User: The target is a putative acetyltransferase from Flavobacterium, and the binder is a 63-residue minibinder.

Target sequence: MRMRMATPNDLPEMQKLYVDTIQSVCNADYTPEQIGVWTSSVANTARWEKILREQMVVLAEKNNKIIGYGTLLDDQYIDLFYVHKDHQRQGIAYRILSQIESQAQRAGTRKIWSEVSITAKPFFEKSGFKVLAQQHNLLRGVELINFRMEKTM

Starting binder: MSLEERLLEIFSSLSDEEKRRAFHEMRRYRPYARKLSPEAAALFKRVYYKAAEQSGEEPGPFV

In silico complex, binder last:
Amino acid sequence: MRMRMATPNDLPEMQKLYVDTIQSVCNADYTPEQIGVWTSSVANTARWEKILREQMVVLAEKNNKIIGYGTLLDDQYIDLFYVHKDHQRQGIAYRILSQIESQAQRAGTRKIWSEVSITAKPFFEKSGFKVLAQQHNLLRGVELINFRMEKTM
Amino acid sequence: MSLEERLLEIFSSLSDEEKRRAFHEMRRYRPYARKLSPEAAALFKRVYYKAAEQSGEEPGPFV
């Protein structure tokens, strides 16, 4: 397994991993309707292109396949953070987060934050993030809960 | 013109980069906006969702 920075050619594989992971990993915590709305955000092509253009995007690769990735906006906000369903519990999430935290630390960031699903909340808590607030999001008519979480560096 | 309409008119006049930065600041403020008066919190919520739409941002992304 190796870590590298994303390029625009990685977008289709990243988008597929986004959908596949949400559908397979998050279904214990979200209804099929909520999963459907969450994954429908993959169709926002302009947002995905903007992420690649404006954020630090770090990938984990194995056998020339993307198995996980995370993004950091403005050295403080974790926007996307996903690990392939077949590579769970292999320390990949911790390695991705370590790269993100290293960048934030190099930039002098004192607090990193994200908006974390029910599914990902235990990982972020174990990683030193604290819940600031529970959030109710209305996405295309469907309510989804996530958590504003922050870690002081 | 309502306060909501005034705020959104200002937001719509921003460049794409300015909209992203302004929306990101509103996103940072979300947990604190809940502590405003009910009227102000409701105004913040309406502006937030319309600003997300105008900027092409997801109003509730999460990991």
């Amino acid at each position: 397994m190796r870590m590298r920075m994303a390029t625009p050619n990685d977008l289709p594989e990243m988008q597929k991993l986004y959908v596949d992971t949400i559908q397979s990993v998050c279904n214990a915590d979200y209804t099929p309707e909520q999963i459907g709305v969450w994954t429908s955000s993959v169709a926002n092509t302009a947002r995905w292109e903007k992420i690649l253009r404006e954020q630090m995007v770090v990938l984990a690769e194995k056998n020339n396949k993307i198995i996980g990735y995370g993004t950091l906006l403005d050295d403080q906000y974790i926007d996307l953070f996903y690990v392939h369903k077949d590579h769970q519990r292999q320390g990949i999430a911790y390695r991705i987060l370590s790269q993100i935290e290293s960048q934030a630390q190099r930039a002098g960031t004192r607090k990193i934050w994200s908006e974390v699903s029910i599914t990902a909340k235990p990982f972020f808590e174990k990683s030193g993030f604290k819940v600031l607030a529970q959030q109710h999001n209305l996405l295309r008519g469907v309510e989804l809960i996530n958590f504003r979480m922050e870690k002081t560096m | 013109m309502s306060l909501e309409e005034r705020l959104l008119e200002i937001f719509s006049s921003l460049s794409d980069e300015e909209k992203r930065r302004a929306f990101h600041e509103m996103r940072r403020y979300r947990p604190y906006a809940r502590k405003l008066s009910p009227e102000a919190a409701a105004l913040f919520k309406r502006v937030y969702y319309k600003a997300a739409e105008q900027s092409g941002e997801e109003p509730g992304p999460f990991v």

How does it sit?

Model: Binder helix 2 lies across target strands bearing Y77, W113 and E115, while helix 3 touches target L138. The binder's tail ends with V63 among target L80, F81, V116 and F124. All structures and binding outcomes here are computational predictions, not measurements. Substitutions are in the binder, and each variant is compared with the working design, the best so far.

User: True or false: H24R strengthens predicted binding.

Model: False; it gets much weaker. H24, in helix 2, rests against target L73, Y77 and W113, whereas the arginine variant cannot be placed reliably. Losing that ring's fit may be costly in this setting.

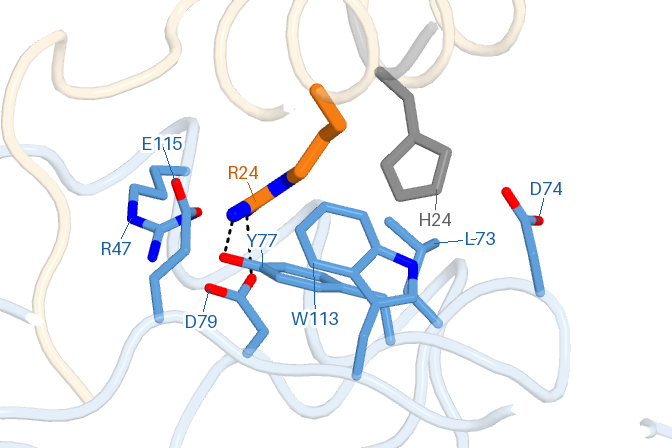
H24R near target L73, Y77 and W113, with the old side chain gray, the new one orange and target residues blue. In every panel, a dashed line is a polar contact in that particular model; some don't hold up in repeat predictions, and the text doesn't count them.

User: Would E58D make a stronger or weaker predicted binder?

Model: Much weaker. In the tail, E58 hydrogen-bonds to target S41 and N44 and forms a salt bridge with target R140. The variant has no dependable binding position. Aspartate keeps the charge but is one carbon shorter, so reach probably matters.

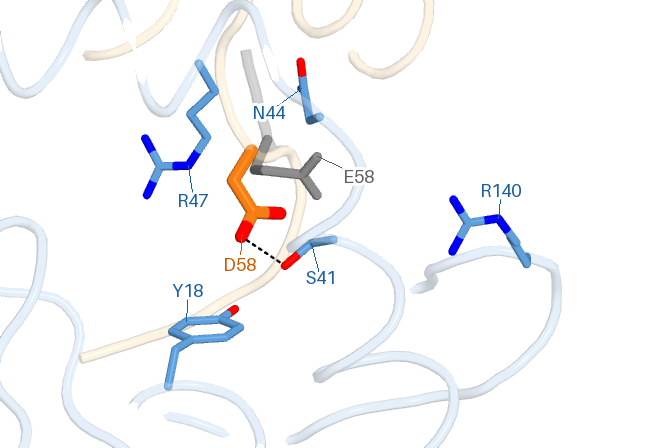
E58D with target S41, N44, R47 and R140.

User: Does R20T leave predicted affinity unchanged?

Model: No, it increases, and T20 enters the working design. This helix 2 position trades salt bridges with target E54 and D74 for a hydrogen bond to target K50. A small, neutral side chain may suit that lysine better than another positive charge.

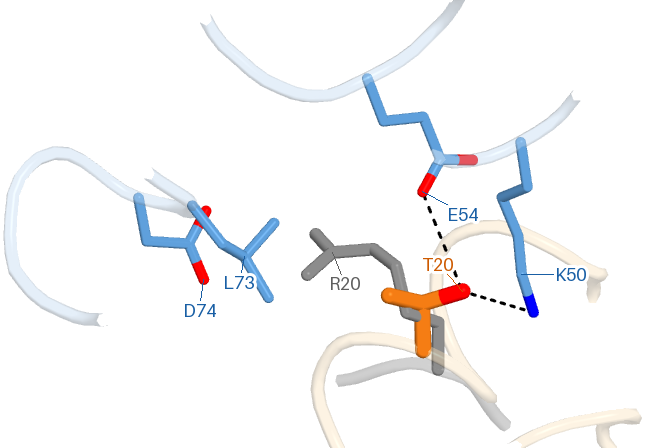
R20T with target K50, E54 and D74.

User: Is R27K likely to harm binding?

Model: Yes, a large loss is predicted. Lysine in this helix 2 position still touches target W113 and pairs with target E115, while its packing against target Y77 becomes a hydrogen bond. The contacts hardly explain the drop, though arginine's flat tip may fit the aromatic rings better.

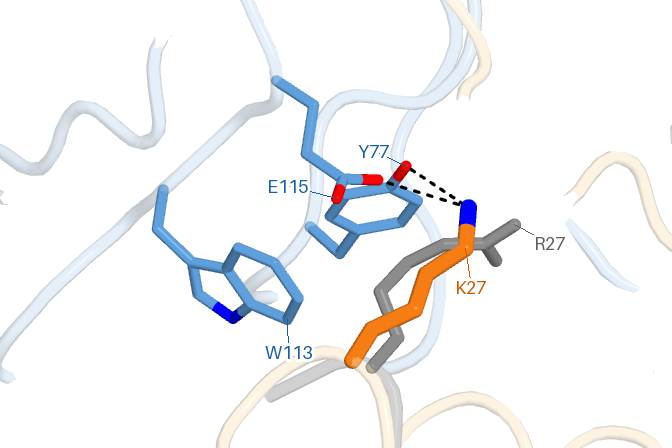
R27K with target Y77, W113 and E115.

User: If the working design acquires F62Q, which way does predicted binding move?

Model: Upward, so Q62 is kept. This tail residue retains its backbone hydrogen bond to target Y82 but gives up the ring's contacts with target W38, S117, L144 and N146. Neighboring binder P61 now lies against target W38 and L144, so the tail may settle better without the ring.

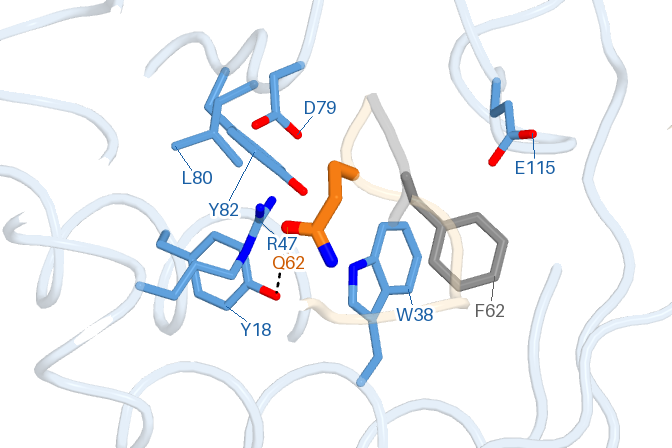
F62Q with target Y18, W38 and Y82.

User: Does P31L+E58Q+P59T+Q62K enhance predicted binding?

Model: No, it reduces it. L31 adds contact with target L132, T59 hydrogen-bonds to target L138's backbone, and K62 pairs with target D79 but approaches the positive target R47. Q58 loses the links to target N44 and R140. Either charge change could hurt, but neither is tested alone.

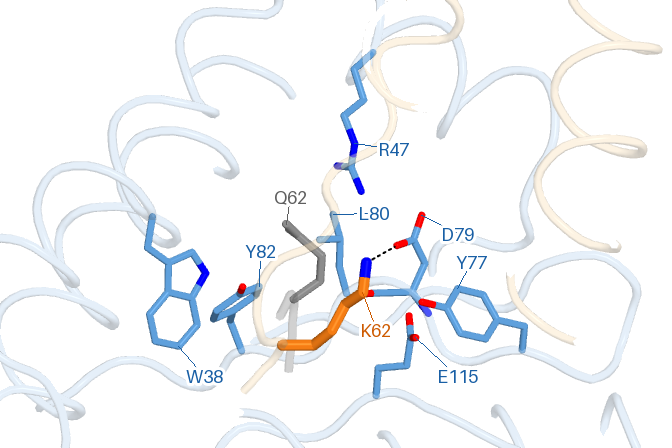
Q62K with target R47, Y77 and D79.

User: True or false: H24Y+P61F+Q62F+V63I strengthens predicted binding.

Model: False; it weakens sharply. Y24 loses target W113, F61 shifts from target W38 toward Y18 and L80, and F62 takes over the W38 surface. I63 keeps valine's hydrophobic partners. The added bulk may rearrange the tail unfavorably, though no single substitution can be blamed.

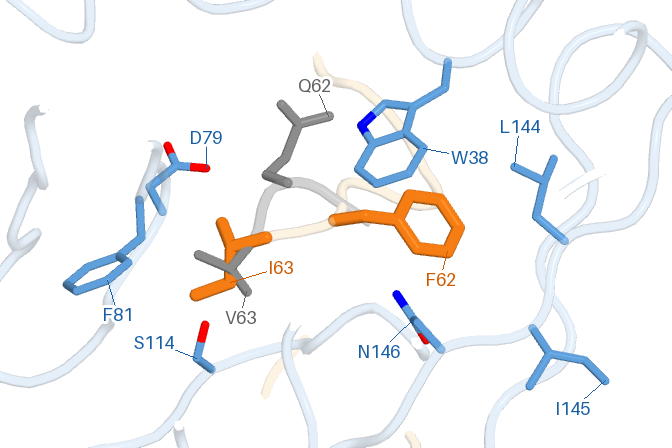
V63I and Q62F with target W38, F81, L144 and N146.

User: Would R21Y+R28N+Y32H+Y48W give a stronger or weaker predicted binder?

Model: Far weaker, with no trustworthy placement. Beforehand, R21 pairs with target D74 and R28 lies against target W113, while Y32 only grazes the target and Y48 makes no lasting contact. Losing the arginines' contacts might matter, but the effects cannot be separated.

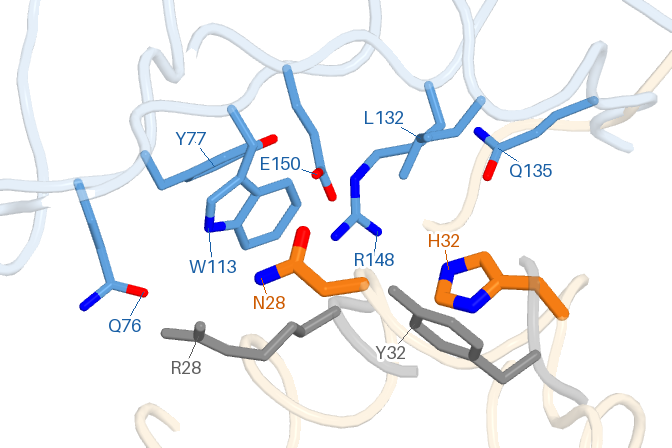
R28N and Y32H overlaid on the earlier design's pose, with target W113, L132, R148 and E150.

User: Does T20M leave predicted affinity intact?

Model: No, it drops steeply. Methionine touches target K50 but loses threonine's hydrogen bond, and binder V63 loses contact with target L80. Since threonine also beats arginine, this spot seems to prefer something short and polar.

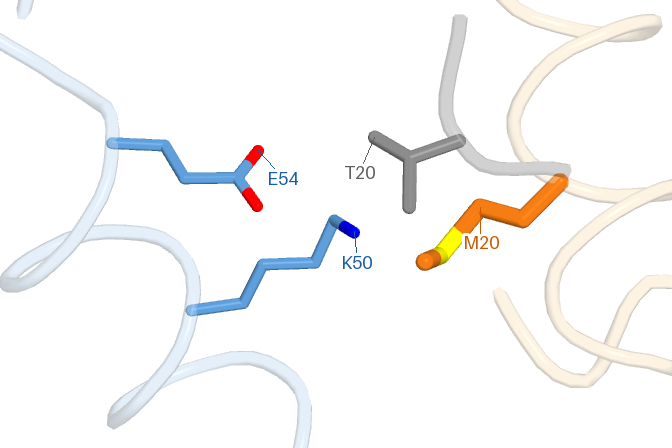
T20M with target K50 and E54.

User: Is R30Q+E57K+E58K+V63L likely to be harmful?

Model: Yes, predicted binding suffers badly, and the pose becomes uncertain. R30 normally pairs with target E115, E57 with target R47 and K50, and E58 with target R140. Lysines facing those positive residues plausibly cause repulsion. The effect of leucine in V63's pocket cannot be singled out.

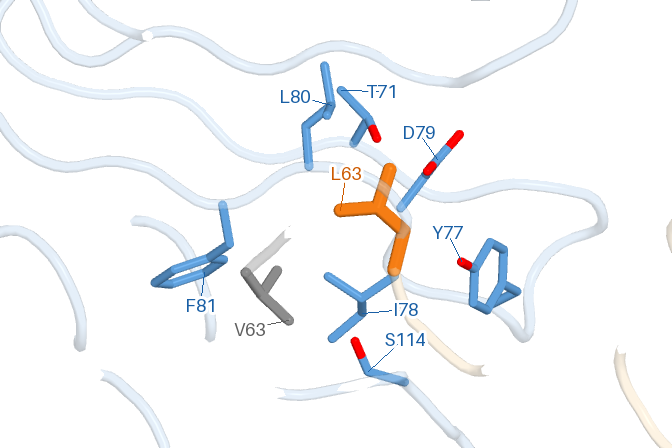
V63L overlaid on the earlier design's pose, with target I78, L80 and F81.

User: Suppose the working design acquires H24R+R34Q+Y49H+P59V. Where does predicted binding go?

Model: Up, and all four are carried forward. R24 leaves target Y77 and W113 and pairs with target E54, despite target K50 nearby. Q34 hydrogen-bonds to target Q134's backbone, H49 adds contact with target N137, and V59 moves from target L139 to N137.

H24R alone is strongly unfavorable in the starting design, so context matters. Perhaps replacing binder R20 frees target E54 for R24, but no substitution here earns individual credit.

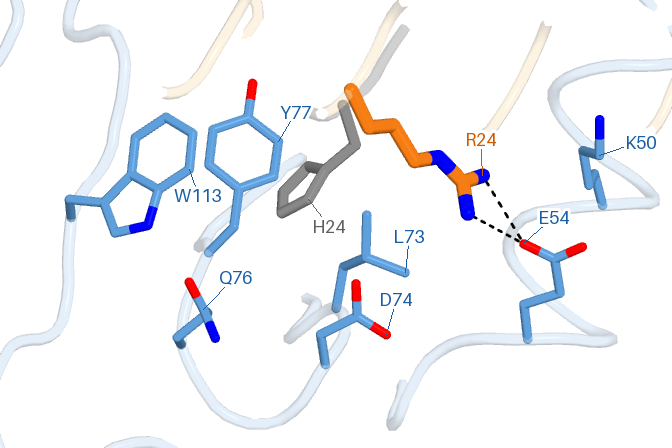
H24R with target K50, E54, L73, Y77 and W113.

User: Does R27E enhance predicted binding?

Model: No, it greatly reduces it, leaving no credible pose. R27 lies against target Y77, W113 and E115, so glutamate would probably lose aromatic contact and face another negative charge.

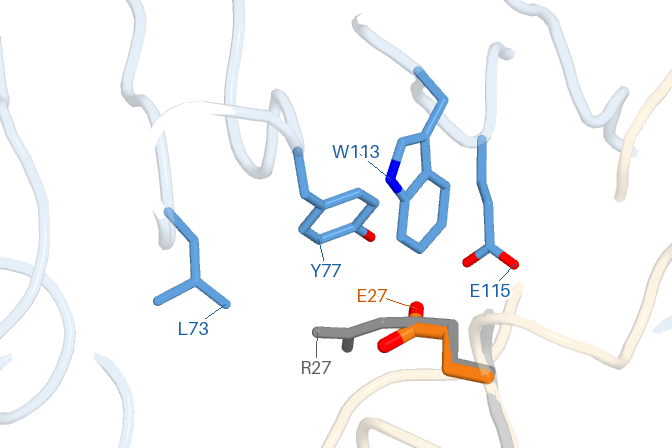
R27E overlaid on the earlier design's pose, with target Y77, W113 and E115.

User: True or false: R28W strengthens predicted binding.

Model: False; it is essentially unchanged, so R28 stays. Tryptophan loses the hydrogen bond to target Q76 but keeps the contact with target W113 and the backbone bond to target R148. Either large side chain seems able to cover this patch.

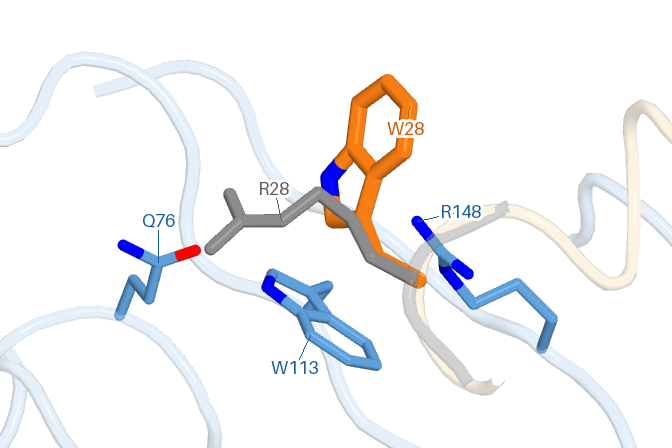
R28W with target Q76, W113 and R148.

User: Would R27D make a stronger or weaker predicted binder?

Model: Much weaker, with no reliable placement. Aspartate would bring a short, acidic side chain near target E115. Since lysine also fares poorly, arginine's shape probably matters alongside its charge.

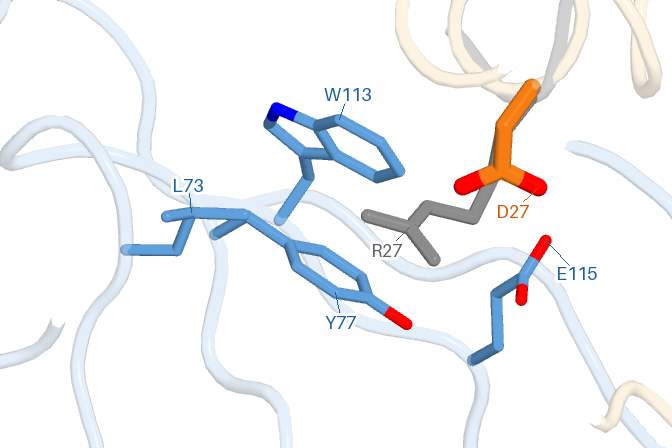
R27D overlaid on the earlier design's pose, with target Y77, W113 and E115.

User: Does K45R leave predicted affinity intact?

Model: Yes, it is about the same, and K45 stays. The helix 3 lysine touches target H136, while arginine finds no steady partner. That contact may contribute little, or a regained salt bridge between binder E57 and target R47 may compensate.

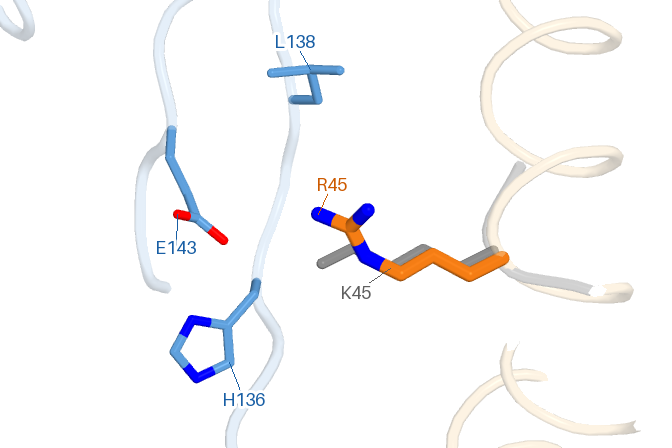
K45R with target H136, L138 and E143.

User: Is L8M+E9A+S13R+H49Q likely to be harmful?

Model: Yes, predicted binding falls. The helix 1 positions make no lasting target contact before or after. Q49 still holds target L138 but loses N137, and binder K45 loses target H136. That loosening may be responsible, though indirect effects from helix 1 remain possible.

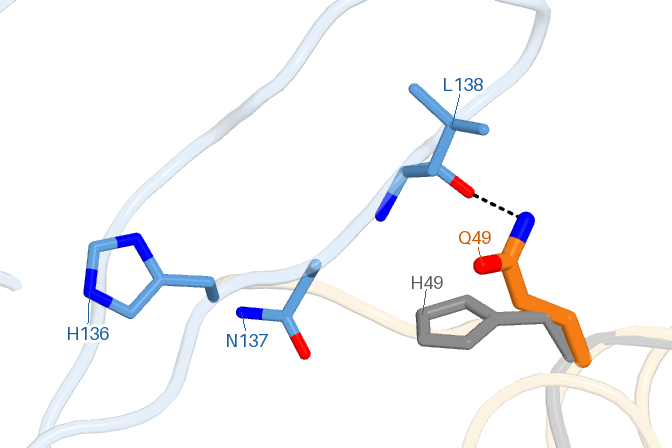
H49Q with target H136, N137 and L138.

User: Which design comes out best?

Model: The one carrying R20T+H24R+R34Q+Y49H+P59V+F62Q, which is predicted to bind far better than the start, with a confidently modelled interface.

Final binder: MSLEERLLEIFSSLSDEEKTRAFREMRRYRPYAQKLSPEAAALFKRVYHKAAEQSGEEVGPQV

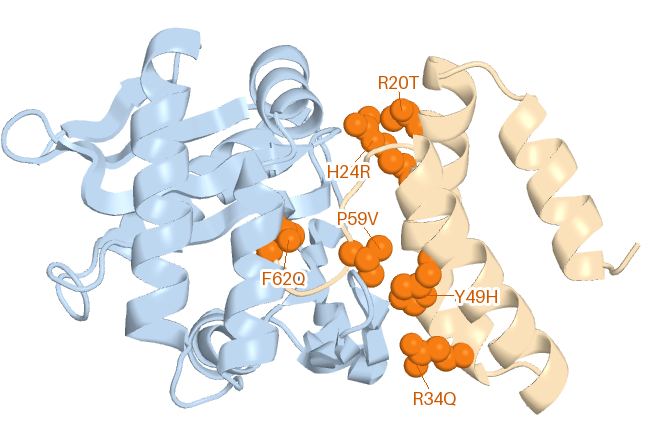
The final complex, with the target pale blue, the binder pale orange and side chains that differ from the start as orange spheres.

User: What does this target want from a binder?

Model: On helix 2, the predictions favor arginine at 27 against target Y77, W113 and E115, and short, polar threonine at 20 beside target K50. Position 28 accepts arginine or tryptophan against target W113. R24, Q34, H49 and V59 are supported only as a group.

In the tail, they favor glutamate at 58, reaching target S41, N44 and R140, and glutamine over phenylalanine at 62. V63 fills the hydrophobic pocket around target F81 and F124, though it is never varied alone.

They argue against lysine or acids at 27, long side chains at 20 and a shorter acid at 58. Less certainly, they also disfavor added aromatic bulk in the tail and positive charges facing target R47 and R140.